# Fitting a minibinder to a pyridoxamine 5'-phosphate oxidase family protein

The surface covered by the binder combined an exposed strand edge, a charged helical patch and neighbouring polar loops. It belonged to a pyridoxamine 5'-phosphate oxidase family protein from an unclassified Allomuricauda, possibly represented here by just one domain.

Target sequence: MNTLNYNENPEGLLKIKRLVEKEKTVMVASNLGKIPFAVCPMVLQQIDKQGDLWFFVSRTSGLFEDIERDNRVQILYNDQEELNYLSLFGNATHIVDTQKRKALWKPSLNNWFDGVEDSDIVLINVRIVNAFFWDANDNNYASTPKQNKSDASNNDDLGTEKGFIKL

Starting binder, 78 residues: NEPLASFPVFENDIDEAISQIAANGIPAVVEERKGEVVFDPVLGPLRLFKVTMRLKDIAKFSPSLQDRLGLRPIEDDQ

Backbone model:
Amino acid sequence: MNTLNYNENPEGLLKIKRLVEKEKTVMVASNLGKIPFAVCPMVLQQIDKQGDLWFFVSRTSGLFEDIERDNRVQILYNDQEELNYLSLFGNATHIVDTQKRKALWKPSLNNWFDGVEDSDIVLINVRIVNAFFWDANDNNYASTPKQNKSDASNNDDLGTEKGFIKL
Amino acid sequence: NEPLASFPVFENDIDEAISQIAANGIPAVVEERKGEVVFDPVLGPLRLFKVTMRLKDIAKFSPSLQDRLGLRPIEDDQ
């Protein structure tokens, strides 16, 4: 199997930051200890310097309640135009920070909240623990040190890179 | 005015969290979520607590406790 491994390597964080676009809707899975687990769409507000993901959530949502019981989340990122995908595992923390809330606020959020001072607004910081990626636009063969192999390892898909990242 | 973090702590970690809060002089609110339990496959039902504290004080927890709680010191950036 020709899968890249970024184990506690700074290049892993750079890979995540290159693939992830802010303001994109992602699927956030929560309550991971239950079958079925919960999933909802969320708009990514920021990926910061540490690689943390930031979201707005309503105090009245199921996601808010799930995080209060179990802060583990799986975030699924899908860009069908660029054919790149991420599965990100991390821990979510509720944050109250007036400056950060105002800094991330955009008028489009009025579709979900009654303005930036809505008392239901809570920030979520997600600390990413590990991720798996698929990147069809990365033709950097230097990051794939093993030779290409036949179909069993997916090595005949040149120009597609996949790998595991541990932060 | 200080940014605050709020996070769950399960019964099996709460005594250590309280001990480190006290040892480091951290102003924190610790609340049991009455009537709520979380099932752990090994430990069985665990009571659930909510801890609220200043964001900057997360760094005062030992690295081991930070990892078990899914926390990391959060730096302010735009």

All structures and outcomes were computed, with no binding measurements behind them.

The binder's first strand paired with target His94 and Val96, its sheet faced target Glu68 and Arg69, and its last helix and tail reached target Asn71, Arg127, Asp52 and Gln50. Each round made replacements in the working design, the best binder so far, and only improvements were carried forward.

## Round 1

Proline 3 to isoleucine accompanied phenylalanine 10 to glutamate. Pro3 had rested on target Asp97, while Phe10 had grazed target Arg69. The variant scored below the starting design.

Ile3 still met Asp97, but Glu10 found no lasting partner. A carboxylate may have been unwelcome near target Asp70, although the two replacements could not be judged separately.

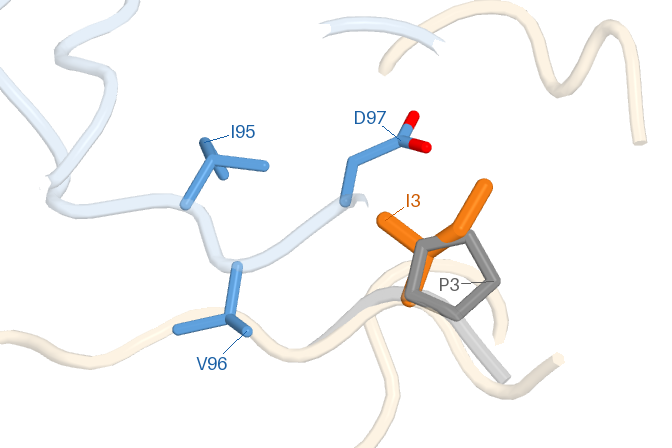
Proline 3 to isoleucine beside target Ile95, Val96 and Asp97, with the old side chain gray, the new one orange and target residues blue. These views use one predicted model apiece and draw its polar contacts as dashes; the discussion ignores those that don't recur across predictions.

## Round 2

The replacements were leucine 4 to methionine, glycine 70 to serine and arginine 72 to glutamate. Leu4 had paired its backbone with target Val96, Gly70 had brushed target Asn71, Asn91, Thr93 and Arg127, and Arg72 had formed a salt bridge with target Asp52 while lying against Arg127. The predicted effect was strongly negative.

The binder could no longer be placed reliably. Repulsion between Glu72 and Asp52 was a plausible cause, as was crowding by Ser70.

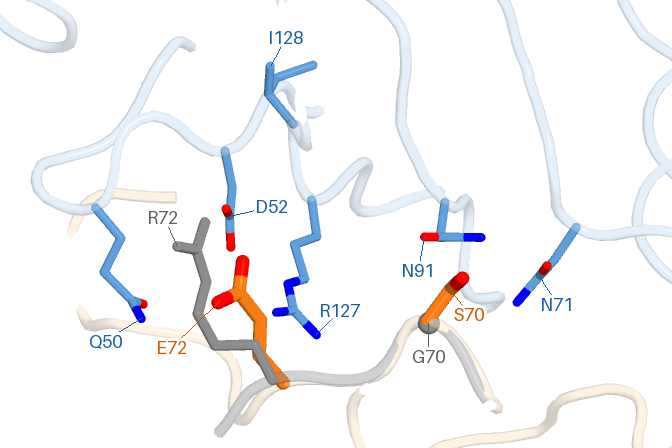
Arginine 72 to glutamate and glycine 70 to serine, laid onto the earlier pose near target Asp52, Asn71, Asn91 and Arg127.

## Round 3

Alanine 22 to lysine, arginine 33 to lysine and serine 64 to aspartate came next. Only Arg33 had engaged the target, bridging to Glu68 near the like charge of Arg69. The set was predicted to be neutral.

Lys33 preserved the salt bridge, as a similar charge would be expected to, and the other two stayed off the interface.

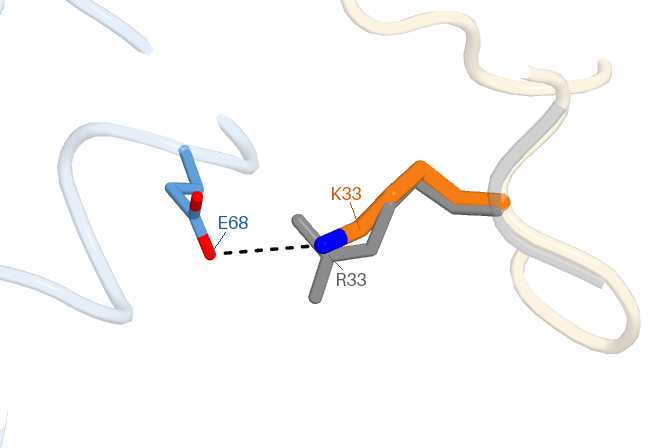
Arginine 33 to lysine beside target Glu68.

## Round 4

This round combined leucine 55 to methionine, leucine 69 to glutamate and glutamine 78 to aspartate. Leu55 had skimmed target Ile95, Leu69 had made a backbone hydrogen bond to target Asn71, and Gln78 had been free. The result scored far below the working design.

Met55 packed against target Trp54, Ile95 and Asn125, but the binder shifted, the Asn71 bond vanished and binder Arg72 left target Arg127. The added packing apparently could not offset these losses.

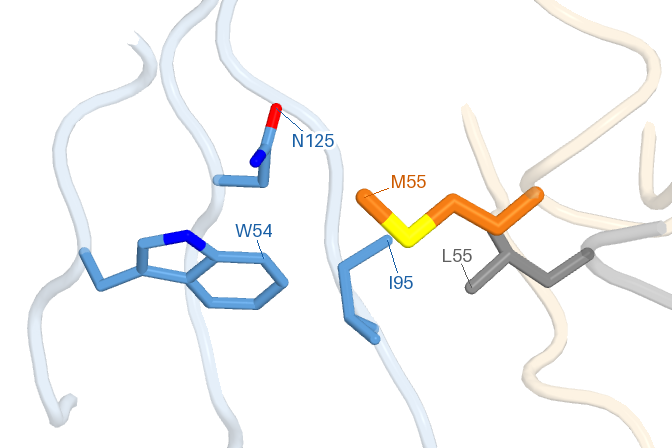
Leucine 55 to methionine near target Trp54, Ile95 and Asn125.

## Round 5

Serine 6 to isoleucine was joined by valine 37 to threonine and glutamate 75 to leucine. Ser6 had paired with the backbone of target His94, Val37 had lacked a partner, and Glu75 had lain on target Gln50, bonding through its backbone. The predicted effect was positive, and this became the working design.

Ile6 kept the pairing, while Leu75 only brushed Gln50. Binder Phe10, Leu55 and Arg72 gained packing on target Asp70, Ile95 and Gln50, respectively. Isoleucine and threonine both favor strands and may have steadied the sheet, but no single replacement could be credited.

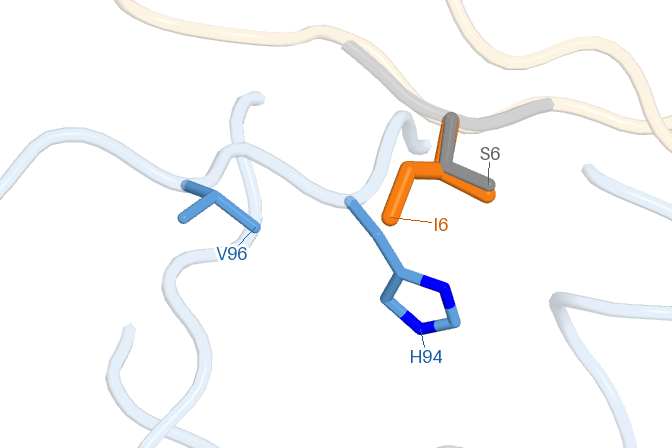
Serine 6 to isoleucine beside target His94 and Val96.

## Round 6

Phenylalanine 10 to histidine altered a ring that now lay against target Asp70. It was predicted to be beneficial and was kept.

His10 hydrogen-bonded to the backbone of target Arg69. Imidazole can donate a hydrogen bond where a phenyl ring cannot, which probably suited this polar patch.

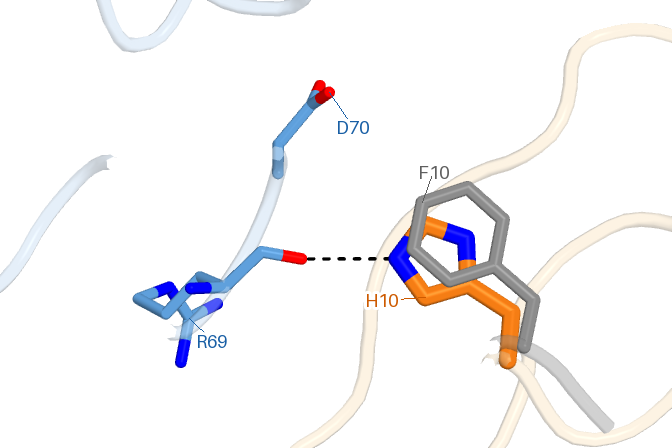
Phenylalanine 10 to histidine near target Arg69 and Asp70.

## Round 7

Isoleucine 18 to arginine, proline 27 to glutamate and serine 64 to aspartate all involved residues without lasting target contacts. The variant scored level with the working design.

The new charges also stayed off the interface. A salt bridge from binder Asp77 to target Lys100 disappeared at no evident cost.

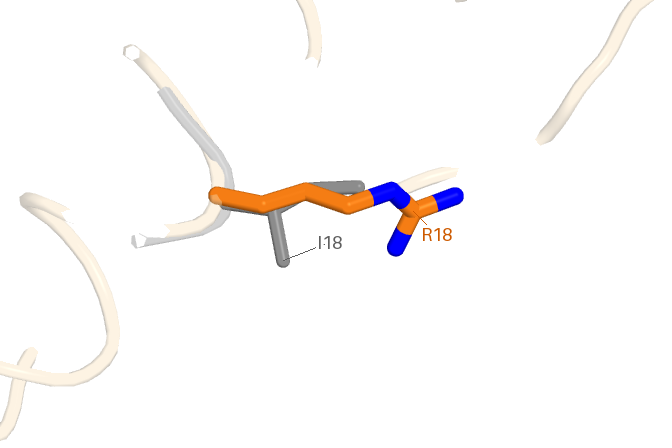
Isoleucine 18 to arginine, with no target residue near enough to draw.

## Round 8

Proline 8 to serine was paired with glutamine 78 to histidine. Pro8 had nestled against target Glu68, Arg69 and Asn71, whereas Gln78 had only grazed target Lys49. The pair was predicted to be deleterious.

Ser8 bonded to the Glu68 backbone but gave up the broader packing, and His78 remained marginal. Loss of the proline ring's fit was the likelier explanation.

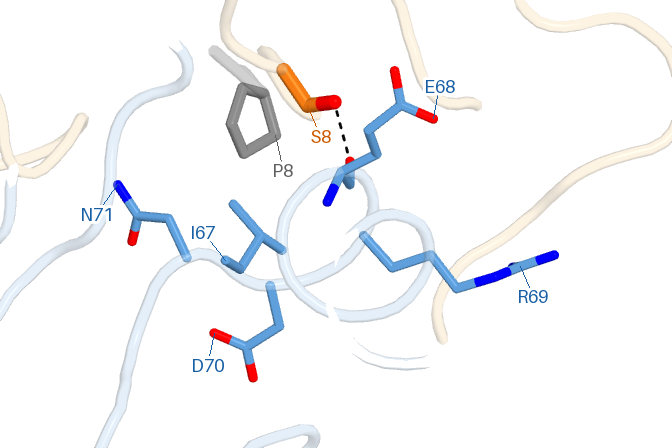
Proline 8 to serine beside target Glu68, Arg69 and Asn71.

## Round 9

Alanine 17 to valine and phenylalanine 39 to aspartate changed two residues with no persistent hold on the target. The variant scored above the working design and replaced it.

Neither new residue gained a contact, although binder Ile6 now packed on target His94 and Val96, and binder Arg72 on target Asp52. The benefit was presumably indirect, and the contacts did not establish its cause.

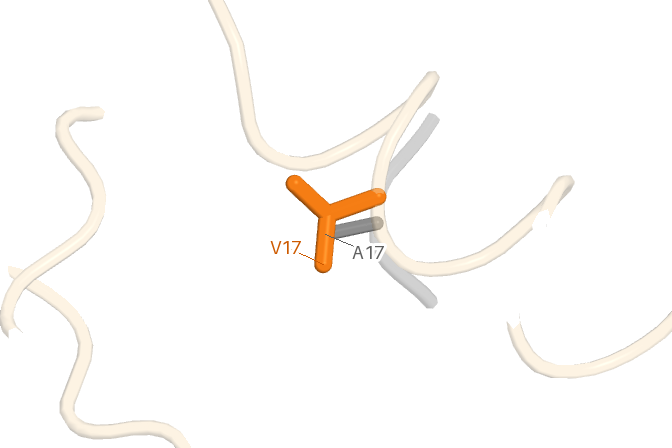
Alanine 17 to valine, with no target residue within drawing range.

## Round 10

Isoleucine 6 to serine came with leucine 75 to serine. Ile6 had supplied both pairing and packing along the target strand, and Leu75 now lay on target Gln50 with a backbone bond. The predicted effect was negligible.

Ser6 retained the His94 pairing and Ser75 still touched Gln50, while binder Phe7 gained packing on target Thr93. Large hydrophobic side chains seemed dispensable at both positions.

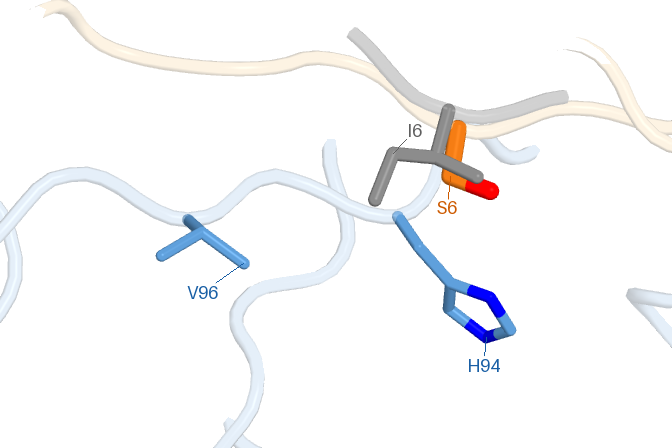
Isoleucine 6 to serine beside target His94 and Val96.

## Round 11

Leucine 48 to glutamine changed a residue packed against target Arg69. Its predicted effect was negative.

Gln48 still reached Arg69, but binder Thr37 lost its backbone bond to that arginine and binder Val38 its packing on it. Leucine probably supported the arginine's hydrocarbon stem better than a polar amide did.

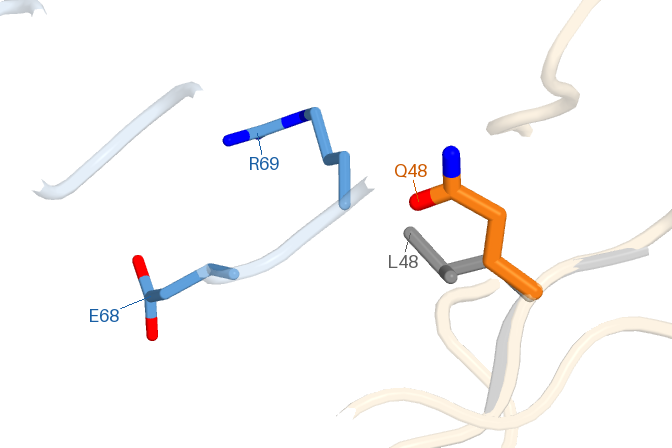
Leucine 48 to glutamine near target Glu68 and Arg69.

## Round 12

Histidine 10 to phenylalanine revisited the residue bonded to the backbone of target Arg69. The reversal scored below the working design.

Phe10 merely brushed Arg69, and binder Ile6 and Val38 lost their packing. Together with round 6, this suggested that hydrogen bonding mattered here beyond ring bulk.

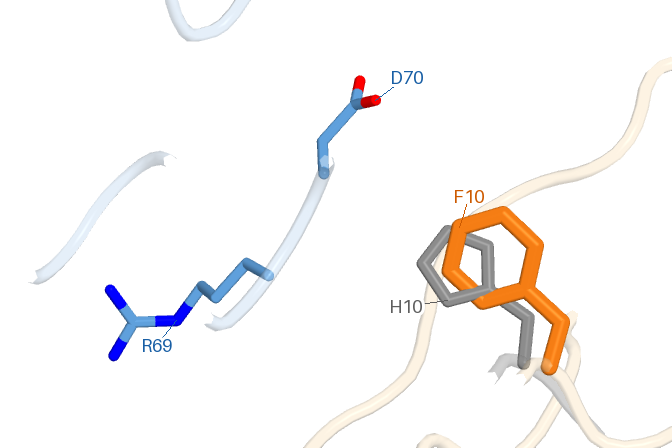
Histidine 10 to phenylalanine near target Arg69 and Asp70.

## Round 13

Glutamate 2 to arginine was tested with histidine 10 to aspartate. Glu2 had skimmed target Val96, and His10 had bonded to target Arg69. The combination was predicted to be deleterious.

Arg2 stayed peripheral and Asp10 lost contact. Like glutamate, aspartate cannot normally donate a hydrogen bond to a backbone carbonyl, making it the likelier cause.

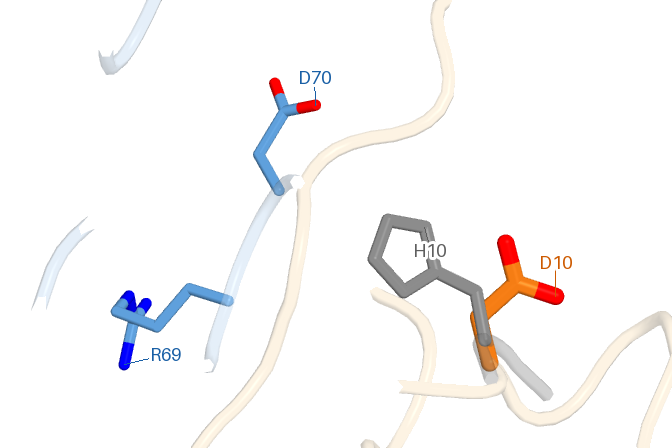
Histidine 10 to aspartate near target Arg69 and Asp70.

## Round 14

Arginine 33 to isoleucine accompanied leucine 75 to glutamine. Arg33 had held target Glu68 through a salt bridge and a hydrogen bond, and Leu75 had contacted target Gln50. The changes were predicted to be neutral.

Gln75 still packed on Gln50, but Ile33 let go of the target, suggesting that its predecessor's salt bridge contributed little.

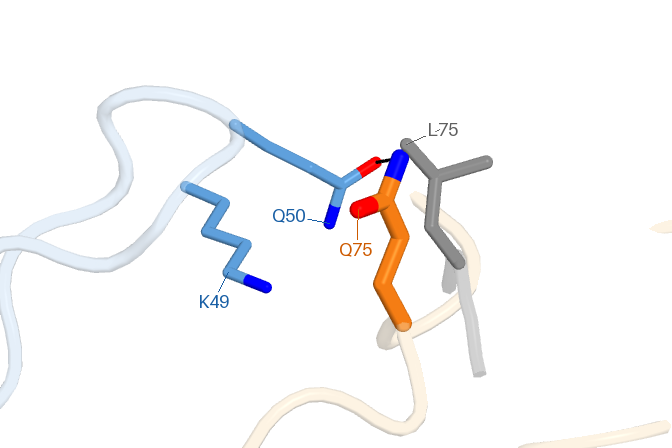
Leucine 75 to glutamine beside target Lys49 and Gln50.

## Round 15

The replacements were proline 3 to histidine, leucine 4 to asparagine and glutamate 36 to aspartate. Pro3 had rested on target Asp97, Leu4 had paired with and packed on target Val96, and Glu36 had bridged to target Arg69. The predicted effect was large and negative.

His3 added a hydrogen bond to Asp97, and Asp36 kept the salt bridge. Asn4 retained the pairing but not the packing, so losing hydrophobic cover on Val96 may have been costly.

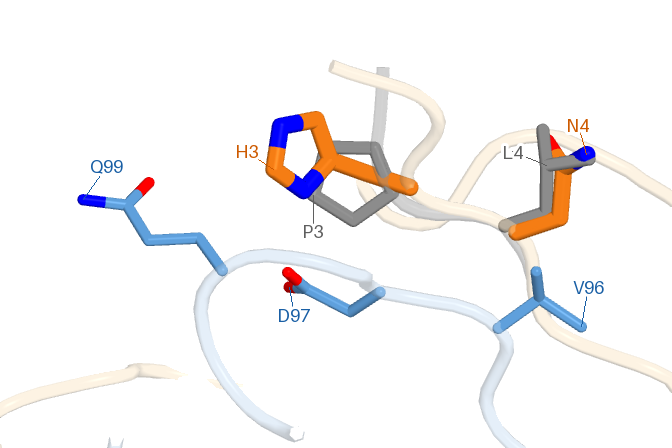
Leucine 4 to asparagine and proline 3 to histidine near target Val96, Asp97 and Gln99.

## Round 16

Glutamate 36 to glutamine, leucine 69 to glutamine and glutamine 78 to methionine followed. Glu36 had bridged to target Arg69, Leu69 had bonded through its backbone to target Asn71, and Gln78 had been free. The variant scored about even with the working design.

Gln36 hydrogen-bonded to Arg69, apparently an adequate substitute for the ion pair. Gln69 kept the backbone bond, and Met78 just reached target Lys49.

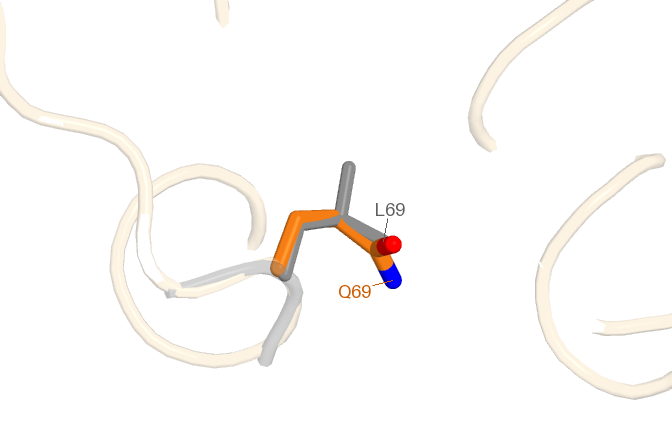
Leucine 69 to glutamine, with no target residue close enough to show.

## Round 17

Proline 8 to asparagine was combined with arginine 33 to tyrosine and leucine 55 to valine. Pro8 had touched target Glu68, Arg69 and Asn71, Arg33 had held Glu68, and Leu55 had packed on target Ile95. The set scored below the working design.

Tyr33 bonded to and packed on Glu68, and Val55 still met Ile95, but Asn8 packed only on Glu68. As in round 8, losing the proline was a likely contributor.

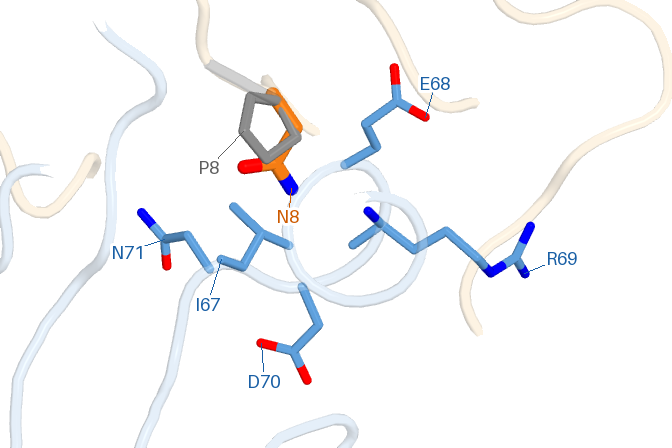
Proline 8 to asparagine beside target Glu68, Arg69 and Asn71.

## Round 18

Arginine 33 to serine and glutamate 36 to aspartate altered the salt-bridge partners of target Glu68 and Arg69, respectively. The predicted effect was neutral.

Ser33 lost contact, while Asp36 kept its bridge. This tolerance suggested that the setback in round 15 arose at binder position 3 or 4.

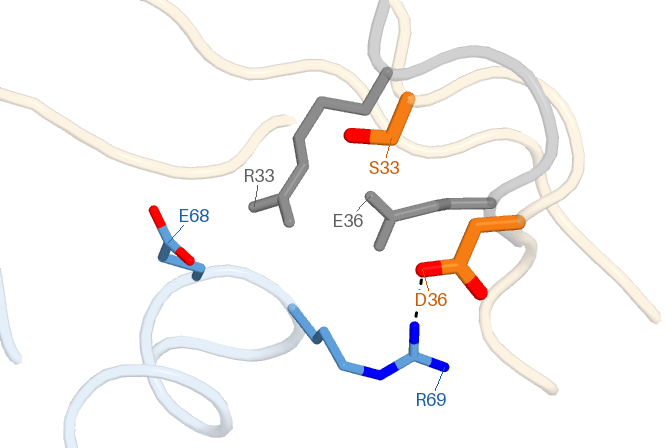
Glutamate 36 to aspartate and arginine 33 to serine near target Glu68 and Arg69.

## What the target favored

The best design came from round 9 and scored far above the start, with a confidently predicted interface. It carried Ile6, Thr37 and Leu75 from round 5, His10 from round 6, and Val17 and Asp39 from round 9.

Final binder: NEPLAIFPVHENDIDEVISQIAANGIPAVVEERKGETVDDPVLGPLRLFKVTMRLKDIAKFSPSLQDRLGLRPILDDQ

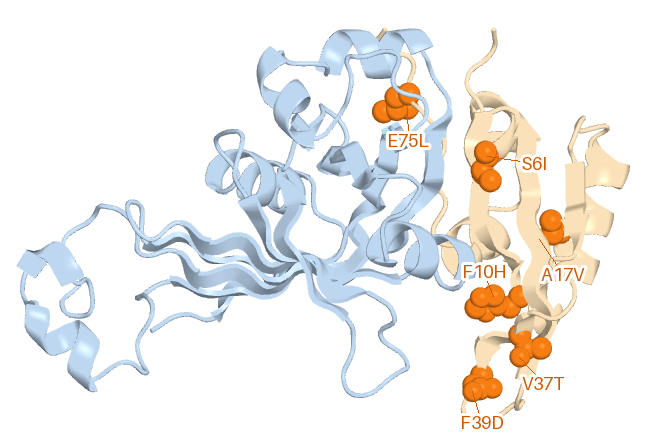
The final complex, with the target pale blue, the binder pale orange and side chains that differ from the start as orange spheres.

The predictions favored backbone pairing of binder positions 4 and 6 with target Val96 and His94, probably helped by leucine at 4. Around target Arg69, they favored histidine at binder position 10 and leucine at 48, both tested alone, along with proline at 8 and an acid or amide at 36. Grouped replacements also supported keeping binder Gly70, Arg72 opposite target Asp52, and the backbone bond from position 69 to target Asn71. Binder positions 6, 33 and 75 tolerated varied side chains.

The predictions disfavored phenylalanine at binder position 10 and glutamine at 48. With less certainty, they argued against acids at 10, 69 or 72, and against trading the packing of Leu4 or Pro8 for small polar side chains.